Shaping a nanobody against an Elusimicrobiota cytoplasmic protein

Our target is a cytoplasmic protein from unclassified Elusimicrobiota: MNKKLLFMIFTDEACKQNHAFMYALECHKKGNKVRIILEGPAAACLNRLPEDGKFSGLFKLAKKNGLIEGVCKTAAGGCSTNKKARNVARMTEAEGLELISDLNGHAGIGRFIKNGYQVLVF

Our starting binder is this nanobody, numbered sequentially along its chain: QVQLVESGGGLVQAGGSLRLSCAASGRTSSINSMGWFRQAPGKEREFVAAILLEFEIIYYADSVKGRFTISRDNAKNTVYLQMNSLKPEDTAVYYCAAEVNFGDSFTKPEEYDYWGQGTQVTVSS

This is the structural model for those sequences.
């Protein structure tokens, strides 16, 4: 059975980010349509890509399979005094990922609900 | 409840190759990651390579990239380290490790719950 799953990831906790990506990859491997959106504090997970760790591998695999819908534009640039937040927008573009802003600068879920996606929030 | 047994070590000339094996037994279905570490006399244990078994996501230390290959045989609960283009600085005791409690890092020894006894690799110039 092929389901449509949207993974909305808000958490800045590394363990939960790792697990969210593992679940997304598992669901994809089982034939489901999977999309991932990085929101809020989770947008900063792009700072973990240069690090030696499991997250970089999970992220790259998800990206290779086209699972990453994008990063919330406001989350990527939300705090002007936070250099990590400013770097997130640049890193998003460098990775070839979309900065999503279809809900007043944020990444909306309405188009996914309309298209029959189940939404999982982390 | 996991036991790891390494084999395949030995003496080899620089430029040569060895293949290490790590056979896992016990509750092997609980293993998330397996890895290889090495320790030369008087040095701390250092990371070599690891694999996250479910997705076969692999990570190598910079010092071994392109020369070493980690792989697995799922039917035999065995992980291999193919070591090519060996150098004298690769001389060490090589340890297999298994992680059952999912951690964030491939490279931190403290995140691995079970360890083998080690196998000696000696690379002569």
């Amino acid at each position: 059975m092929n389901k449509k799953l949207l993974f909305m990831i808000f958490t800045d906790e590394a363990c939960k980010q790792n697990h969210a990506f593992m679940y997304a990859l598992e669901c994809h491997k089982k034939g489901n349509k999977v999309r991932i959106i990085l929101e809020g504090p989770a947008a900063a997970c792009l700072n973990r890509l240069p690090e030696d760790g499991k997250f970089s591998g999970l992220f790259k695999l998800a990206k290779k399979n086209g699972l990453i819908e994008g990063v919330c534009k406001t989350a990527a640039g939300g705090c002007s005094t936070n250099k990590k937040a400013r770097n997130v927008a640049r890193m998003t573009e460098a990775e070839g990922l979309e900065l999503i802003s279809d809900l007043n600068g944020h990444a909306g879920i309405g188009r996914f609900i309309k298209n029959g996606y189940q939404v999982l929030v982390f | 409840q996991v036991q790891l047994v390494e084999s395949g070590g030995g003496l080899v000339q620089a430029g040569g190759s060895l293949r290490l094996s790590c056979a896992a037994s016990g509750r092997t279905s609980s293993i998330n990651s397996m890895g290889w570490f090495r320790q030369a006399p008087g040095k701390e244990r250092e990371f070599v390579a690891a694999i996250l078994l479910e997705f076969e996501i692999i990570y190598y230390a910079d010092s071994v990239k392109g020369r070493f290959t980690i792989s697995r045989d799922n039917a035999k609960n065995t992980v291999y380290l193919q070591m090519n283009s060996l150098k004298p600085e690769d001389t060490a005791v090589y340890y297999c490790a298994a992680e059952v409690n999912f951690g964030d890092s491939f490279t931190k020894p403290e995140e691995y719950d079970y360890w083998g006894q080690g196998t000696q690799v000696t690379v002569s110039s």

Every structure and binding effect here is a computed prediction, and none has been measured.

Consider first F102K/S105R, which is predicted to worsen binding greatly. In the starting binder, F102 rests against the target's H19, M22 and K54, while S105 only grazes target D52 and K54. The variant has no reliable binding pose. A plausible cause is trading a hydrophobic ring for a positive charge beside the target's K54. The starting design remains the current lead.

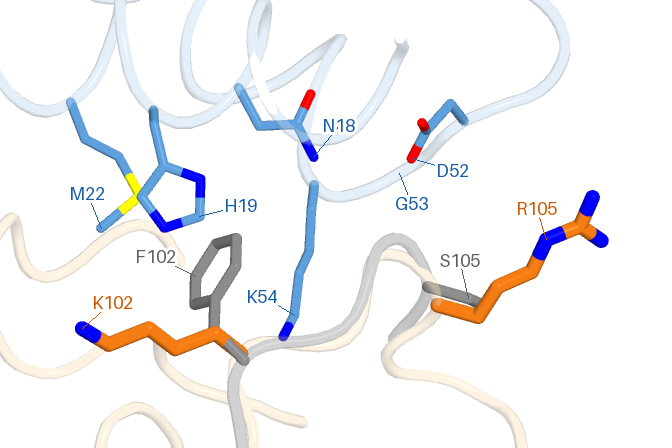
F102K/S105R is shown with old side chains in gray, new ones in orange, and target residues including H19, M22, D52 and K54 in blue. Throughout, dashed lines are the polar contacts of just the one model drawn; the discussion ignores those that don't recur across predictions.

Next, F55V/F102I in the binder: by prediction, a far poorer binder than the current lead. Binder F55 spreads across the target's M22, L25, E26, L58 and L61, a mostly hydrophobic helical surface that adjoins the site of binder F102. With both rings replaced by smaller side chains, the nanobody cannot be placed with confidence, perhaps because too little of that surface is covered.

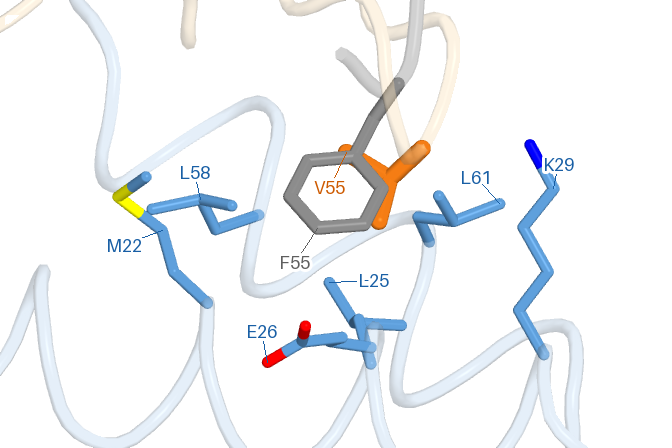
F55V is shown with target M22, L25, E26, L58 and L61.

If Y59D/F102I is introduced, the predicted verdict is improvement. Binder I102 keeps the target's H19 and M22 but leaves K54, and binder position 59 shifts from target D52 to G53. Nearby, binder L52 gains target L58, and binder G103 and D104 gain hydrogen bonds to target N18 and C15 respectively, while some other contacts lapse. Isoleucine can evidently serve at 102, which casts suspicion on F55V in the previous trial. We carry both edits forward.

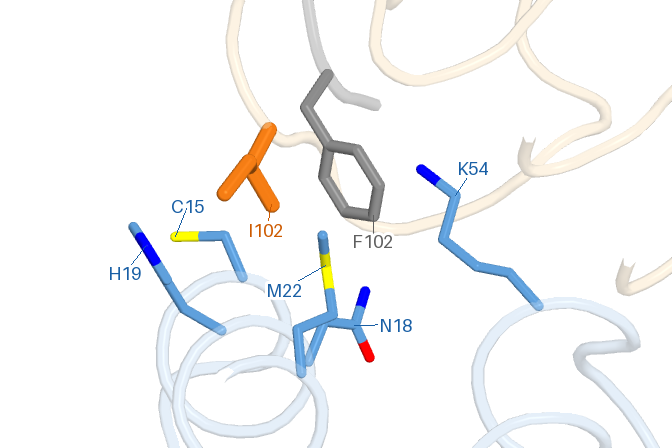
F102I is shown with target H19, M22 and K54.

Our note on N32S/E54P is that it is probably neutral for modelled binding. Binder position 32 loses a faint touch on target M22. Proline at 54 gives up the salt bridge to target K29 and merely brushes M22, while binder L52 picks up target K54. So that salt bridge seems dispensable here. The current lead stays as it is.

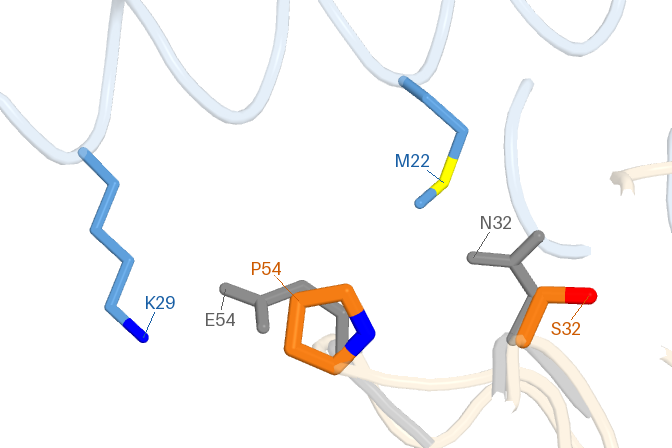
N32S/E54P is shown with target M22 and K29.

The short version for D104F/S105D: much worse predicted binding. Binder D104 sits against target A14, hydrogen bonds to the backbone of C15, and uses its own backbone to bond to the target's N18 and R48. The variant finds no dependable pose. A bulky ring may crowd that polar network, and aspartate at 105 may repel the target's D52.

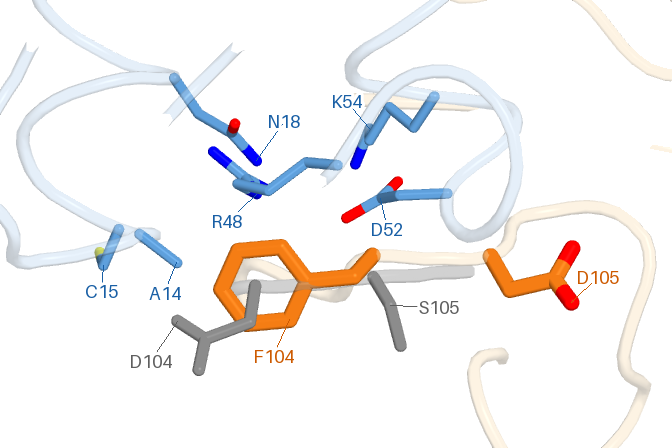
D104F/S105D is shown with target A14, C15, N18, R48 and D52.

The computed effect of E54W/F55Y is reduced engagement relative to the current lead. Binder W54 trades the salt bridge with target K29 for contact with E26. Where binder F55 reaches the target's M22, L25 and L61, tyrosine keeps only L25. Since losing that salt bridge can be tolerated, I suspect the tyrosine hydroxyl suits this hydrophobic patch poorly, though the large tryptophan may contribute.

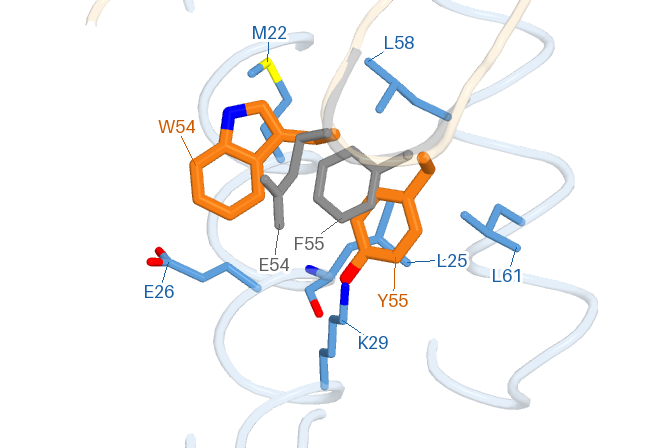
E54W/F55Y is shown with target M22, L25, E26, K29 and L61.

Now consider S105F/F106T, which is expected to weaken binding sharply. Binder F106 lies over the target's G53 and K54, whereas S105 hardly meets the target. After the edits, no convincing complex emerges. Glycine leaves the backbone exposed and lysine has a long hydrocarbon stem, so together they may offer a shelf that a flat ring covers better than threonine does.

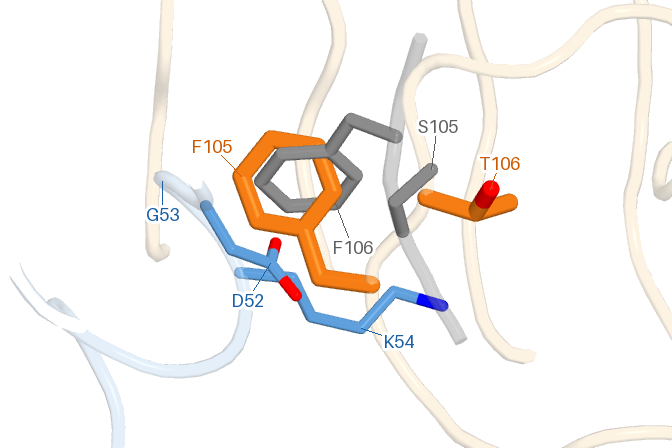
S105F/F106T is laid onto the earlier design's pose, beside target D52, G53 and K54.

With L52D/F106L in the binder, we again have a far poorer predicted binder than the current lead. Binder L52 makes a hydrophobic contact with target L58, where a charged aspartate would be costly to bury. Leucine at 106 remains hydrophobic but lacks the ring that covers target G53 and K54. The pose becomes uncertain, and either edit could be responsible.

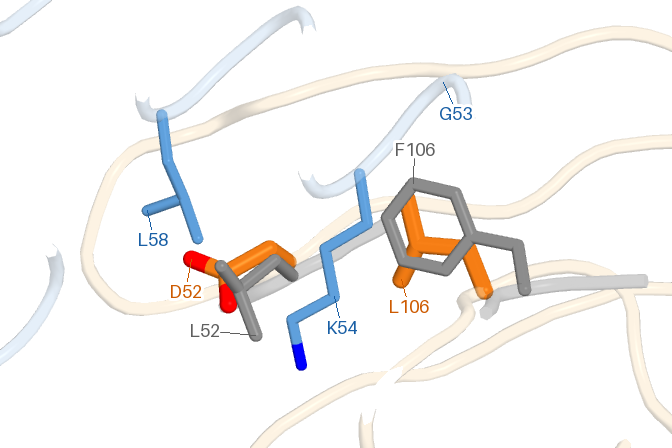
L52D/F106L is shown with target G53, K54 and L58.

If we introduce G103K/D104S, the computed verdict is better binding. The binder's backbone hydrogen bonds persist, from 103 to target N18 and K54, and from 104 to target N18 and R48. Serine actually loses the aspartate's contacts with target A14 and C15, so the contacts do not explain the gain. They do suggest that this stretch of CDR3 holds on mainly through its backbone. Both edits join the current lead.

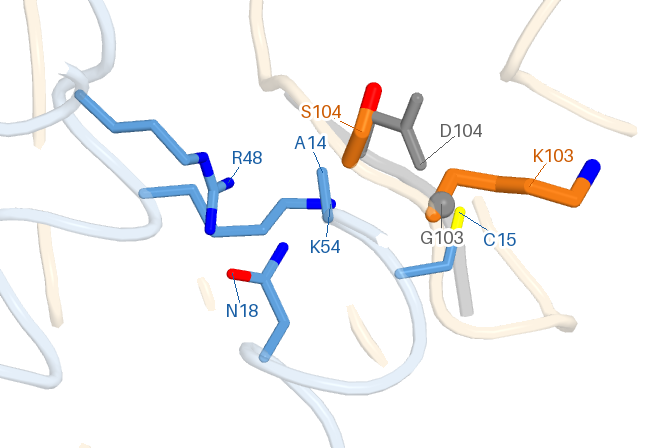
G103K/D104S is shown with target A14, C15, N18, R48 and K54.

We can mark I102Q/K103W as a much worse binder in the prediction. Binder position 102 loses its packing against target H19 and M22 and only skims K54. Binder position 103 loses its backbone bonds to target N18 and K54, leaving just glancing contacts. Polar glutamine may be a poor partner for the methionine, or tryptophan may push the loop out of place.

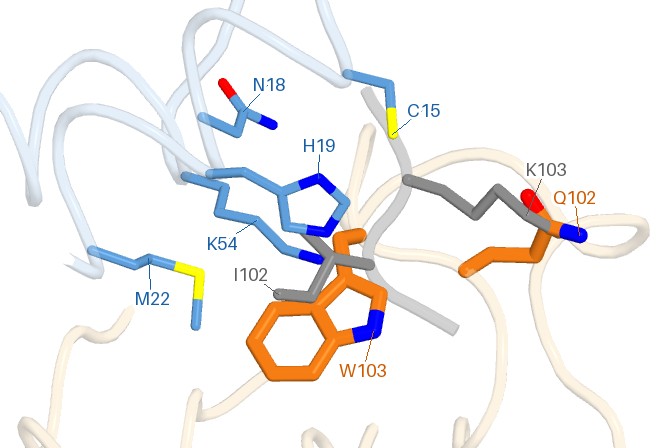
I102Q/K103W is shown with target C15, N18, H19, M22 and K54.

In short, F55L/E99G is expected to bind far worse. It removes both the binder's ring on target M22, L25 and L61 and the salt bridge from binder E99 to target K54, and no trustworthy pose remains. Glycine might also loosen the base of CDR3, but we cannot separate these effects.

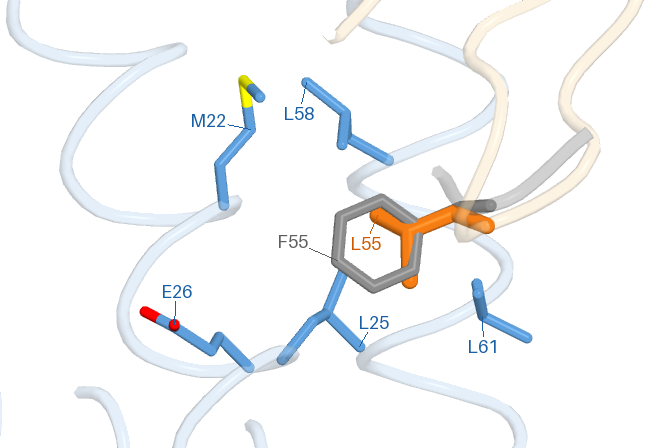
F55L is shown with target M22, L25, E26, L58 and L61.

The predicted effect of L52I/S105R is improved engagement over the current lead. Where serine scarcely reaches the target, binder R105 forms a salt bridge with target E51 and leans on D52, a sensible match for an acidic patch. Binder I52 keeps target L58 but releases M22, which binder N32 now contacts. Binder E54 also regains a backbone hydrogen bond to target K29, and binder I57 meets target L61. We carry both edits forward without crediting either alone. Since S105R is acceptable here, F102K looks the likelier problem in the first trial.

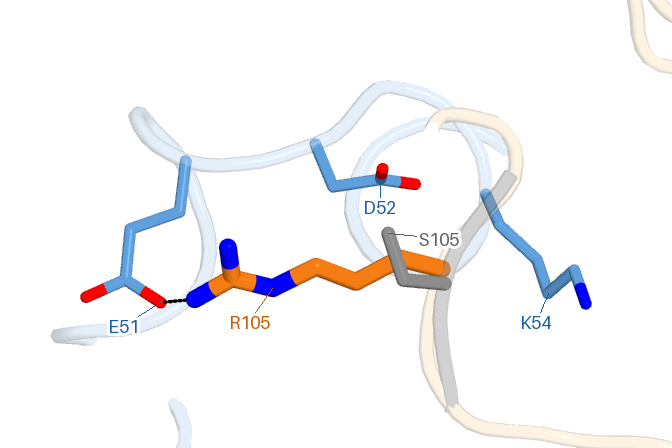
S105R is shown with target E51, D52 and K54.

Consider D59Y/R105D, which greatly worsens modelled binding. Binder D59 touches target G53 and hydrogen bonds to its backbone, while binder R105 pairs with target E51. The variant has no well-defined pose. Tyrosine at 59 is compatible with the starting complex, so I suspect the charge reversal, which puts an acid beside the target's E51 and D52.

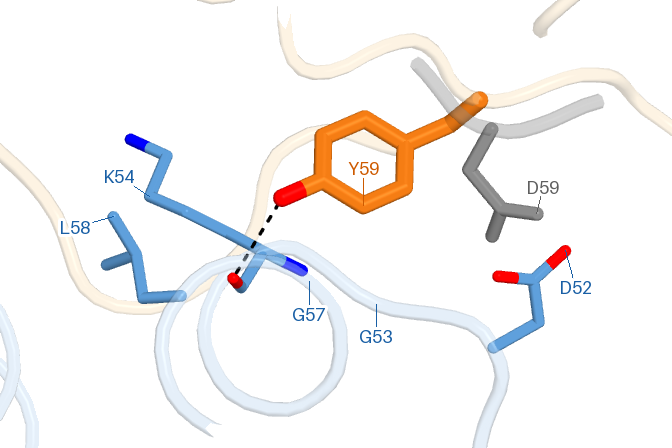
D59Y is shown with target D52, G53, K54, G57 and L58.

F55V/T107E in the binder: a poorer predicted binder than the current lead. Of the target's M22, L25, E26 and L61, valine at 55 retains only L61. Binder position 107 stays marginal, brushing target E51 instead of D52. Binder R105 gains a hydrogen bond to the backbone of target E51, but binder N32 loses its packing, and binder E54 and D59 lose hydrogen bonds. Valine again seems too small for this patch, though this time a pose survives.

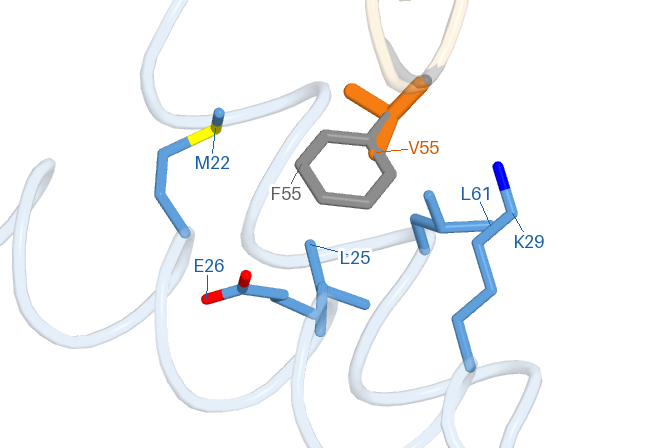
F55V is shown with target M22, L25, E26, K29 and L61.

If S104N/F106Q goes in, the predicted verdict is severe impairment. In the current lead, binder S104 bonds through its backbone to target N18 and R48. Binder F106 does likewise to target D52 while covering G53 and K54. Such backbone bonds could in principle survive both edits, yet the variant cannot be reliably positioned, which points tentatively to the missing ring.

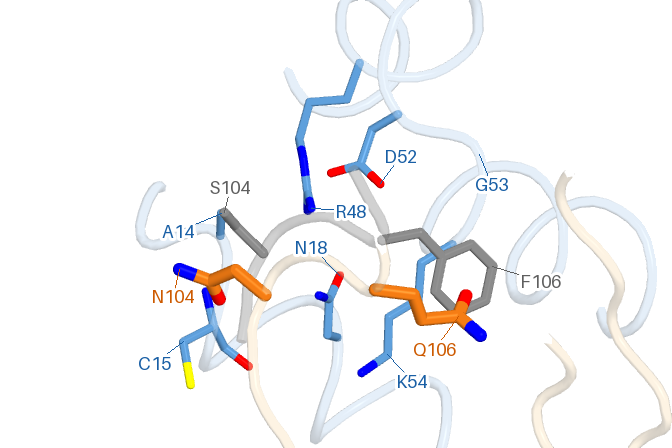
S104N/F106Q is shown with target N18, R48, D52, G53 and K54.

Our note on F106V/T107V is that it is computed to be a far worse binder. Binder T107 only grazes target D52, so it has little contact to lose. The likelier reason that no clear pose emerges is that a short, branched valine at 106 cannot span the target's G53 and K54.

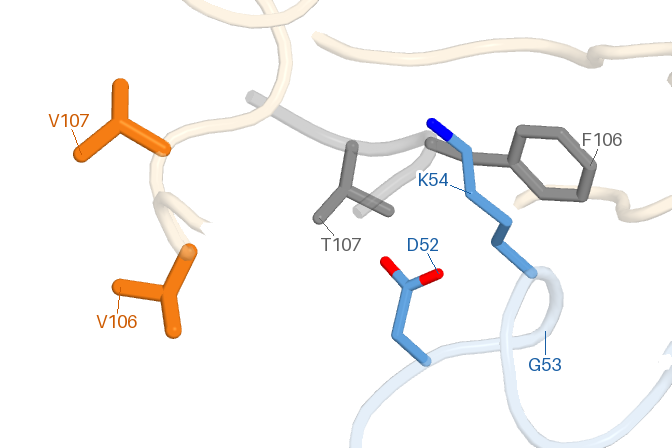
F106V/T107V is laid onto the earlier design's pose, beside target D52, G53 and K54.

The short version for D59N/F106L: predicted binding falls steeply. Both binder positions contact target G53 in the current lead, and the variant has no settled pose. Asparagine keeps the aspartate's size and can still hydrogen bond, so I lean toward leucine being an inadequate substitute for the ring, although the lost charge could matter too.

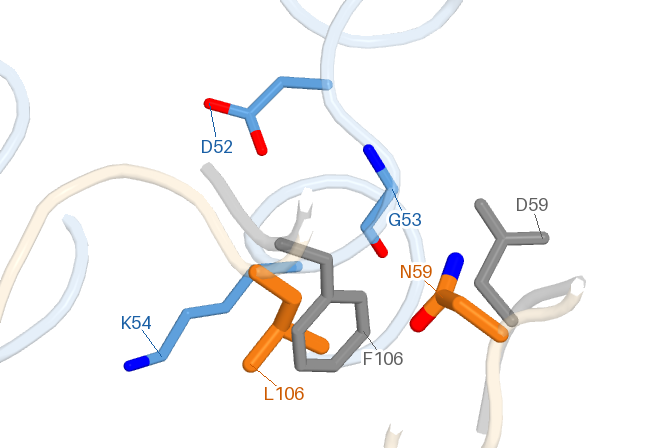
D59N/F106L is shown with target D52, G53 and K54.

That leaves the current lead as our best design overall. It carries L52I/Y59D/F102I/G103K/D104S/S105R, has a confidently modelled interface, and is predicted to bind far better than the starting nanobody.

Here is its sequence: QVQLVESGGGLVQAGGSLRLSCAASGRTSSINSMGWFRQAPGKEREFVAAIILEFEIIDYADSVKGRFTISRDNAKNTVYLQMNSLKPEDTAVYYCAAEVNIKSRFTKPEEYDYWGQGTQVTVSS

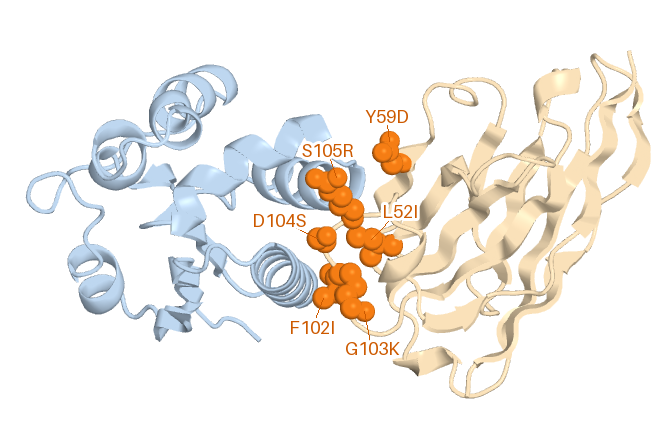
The whole final complex is shown with the target in pale blue, the binder in pale orange, and side chains that differ from the start as orange spheres.

So what does this target want from a binder? The predictions favor hydrophobic cover for its helical face: binder F55 over target M22, L25 and L61, binder I52 and I57 against target L58, and a hydrophobic residue such as isoleucine at 102 against target H19 and M22. They also favor phenylalanine at 106, over target G53 and K54. Every variant replacing binder F55 or F106 fares worse, although each carries another edit too.

Around that core, the predictions favor matched polar contacts: binder R105 with target E51, binder E99 with target K54, and binder D59 with the backbone of target G53. Binder positions 103 and 104 appear to need side chains that preserve their backbone bonds to target N18, R48 and K54, as lysine and serine do. The salt bridge from binder E54 seems more negotiable.

What the predictions discourage in the binder is shrinking the rings at 55 and 106 or making those positions polar, putting charged or polar groups at 52 or 102, crowding 103 to 105 with large aromatics, and placing an acid at 105 beside the target's E51 and D52.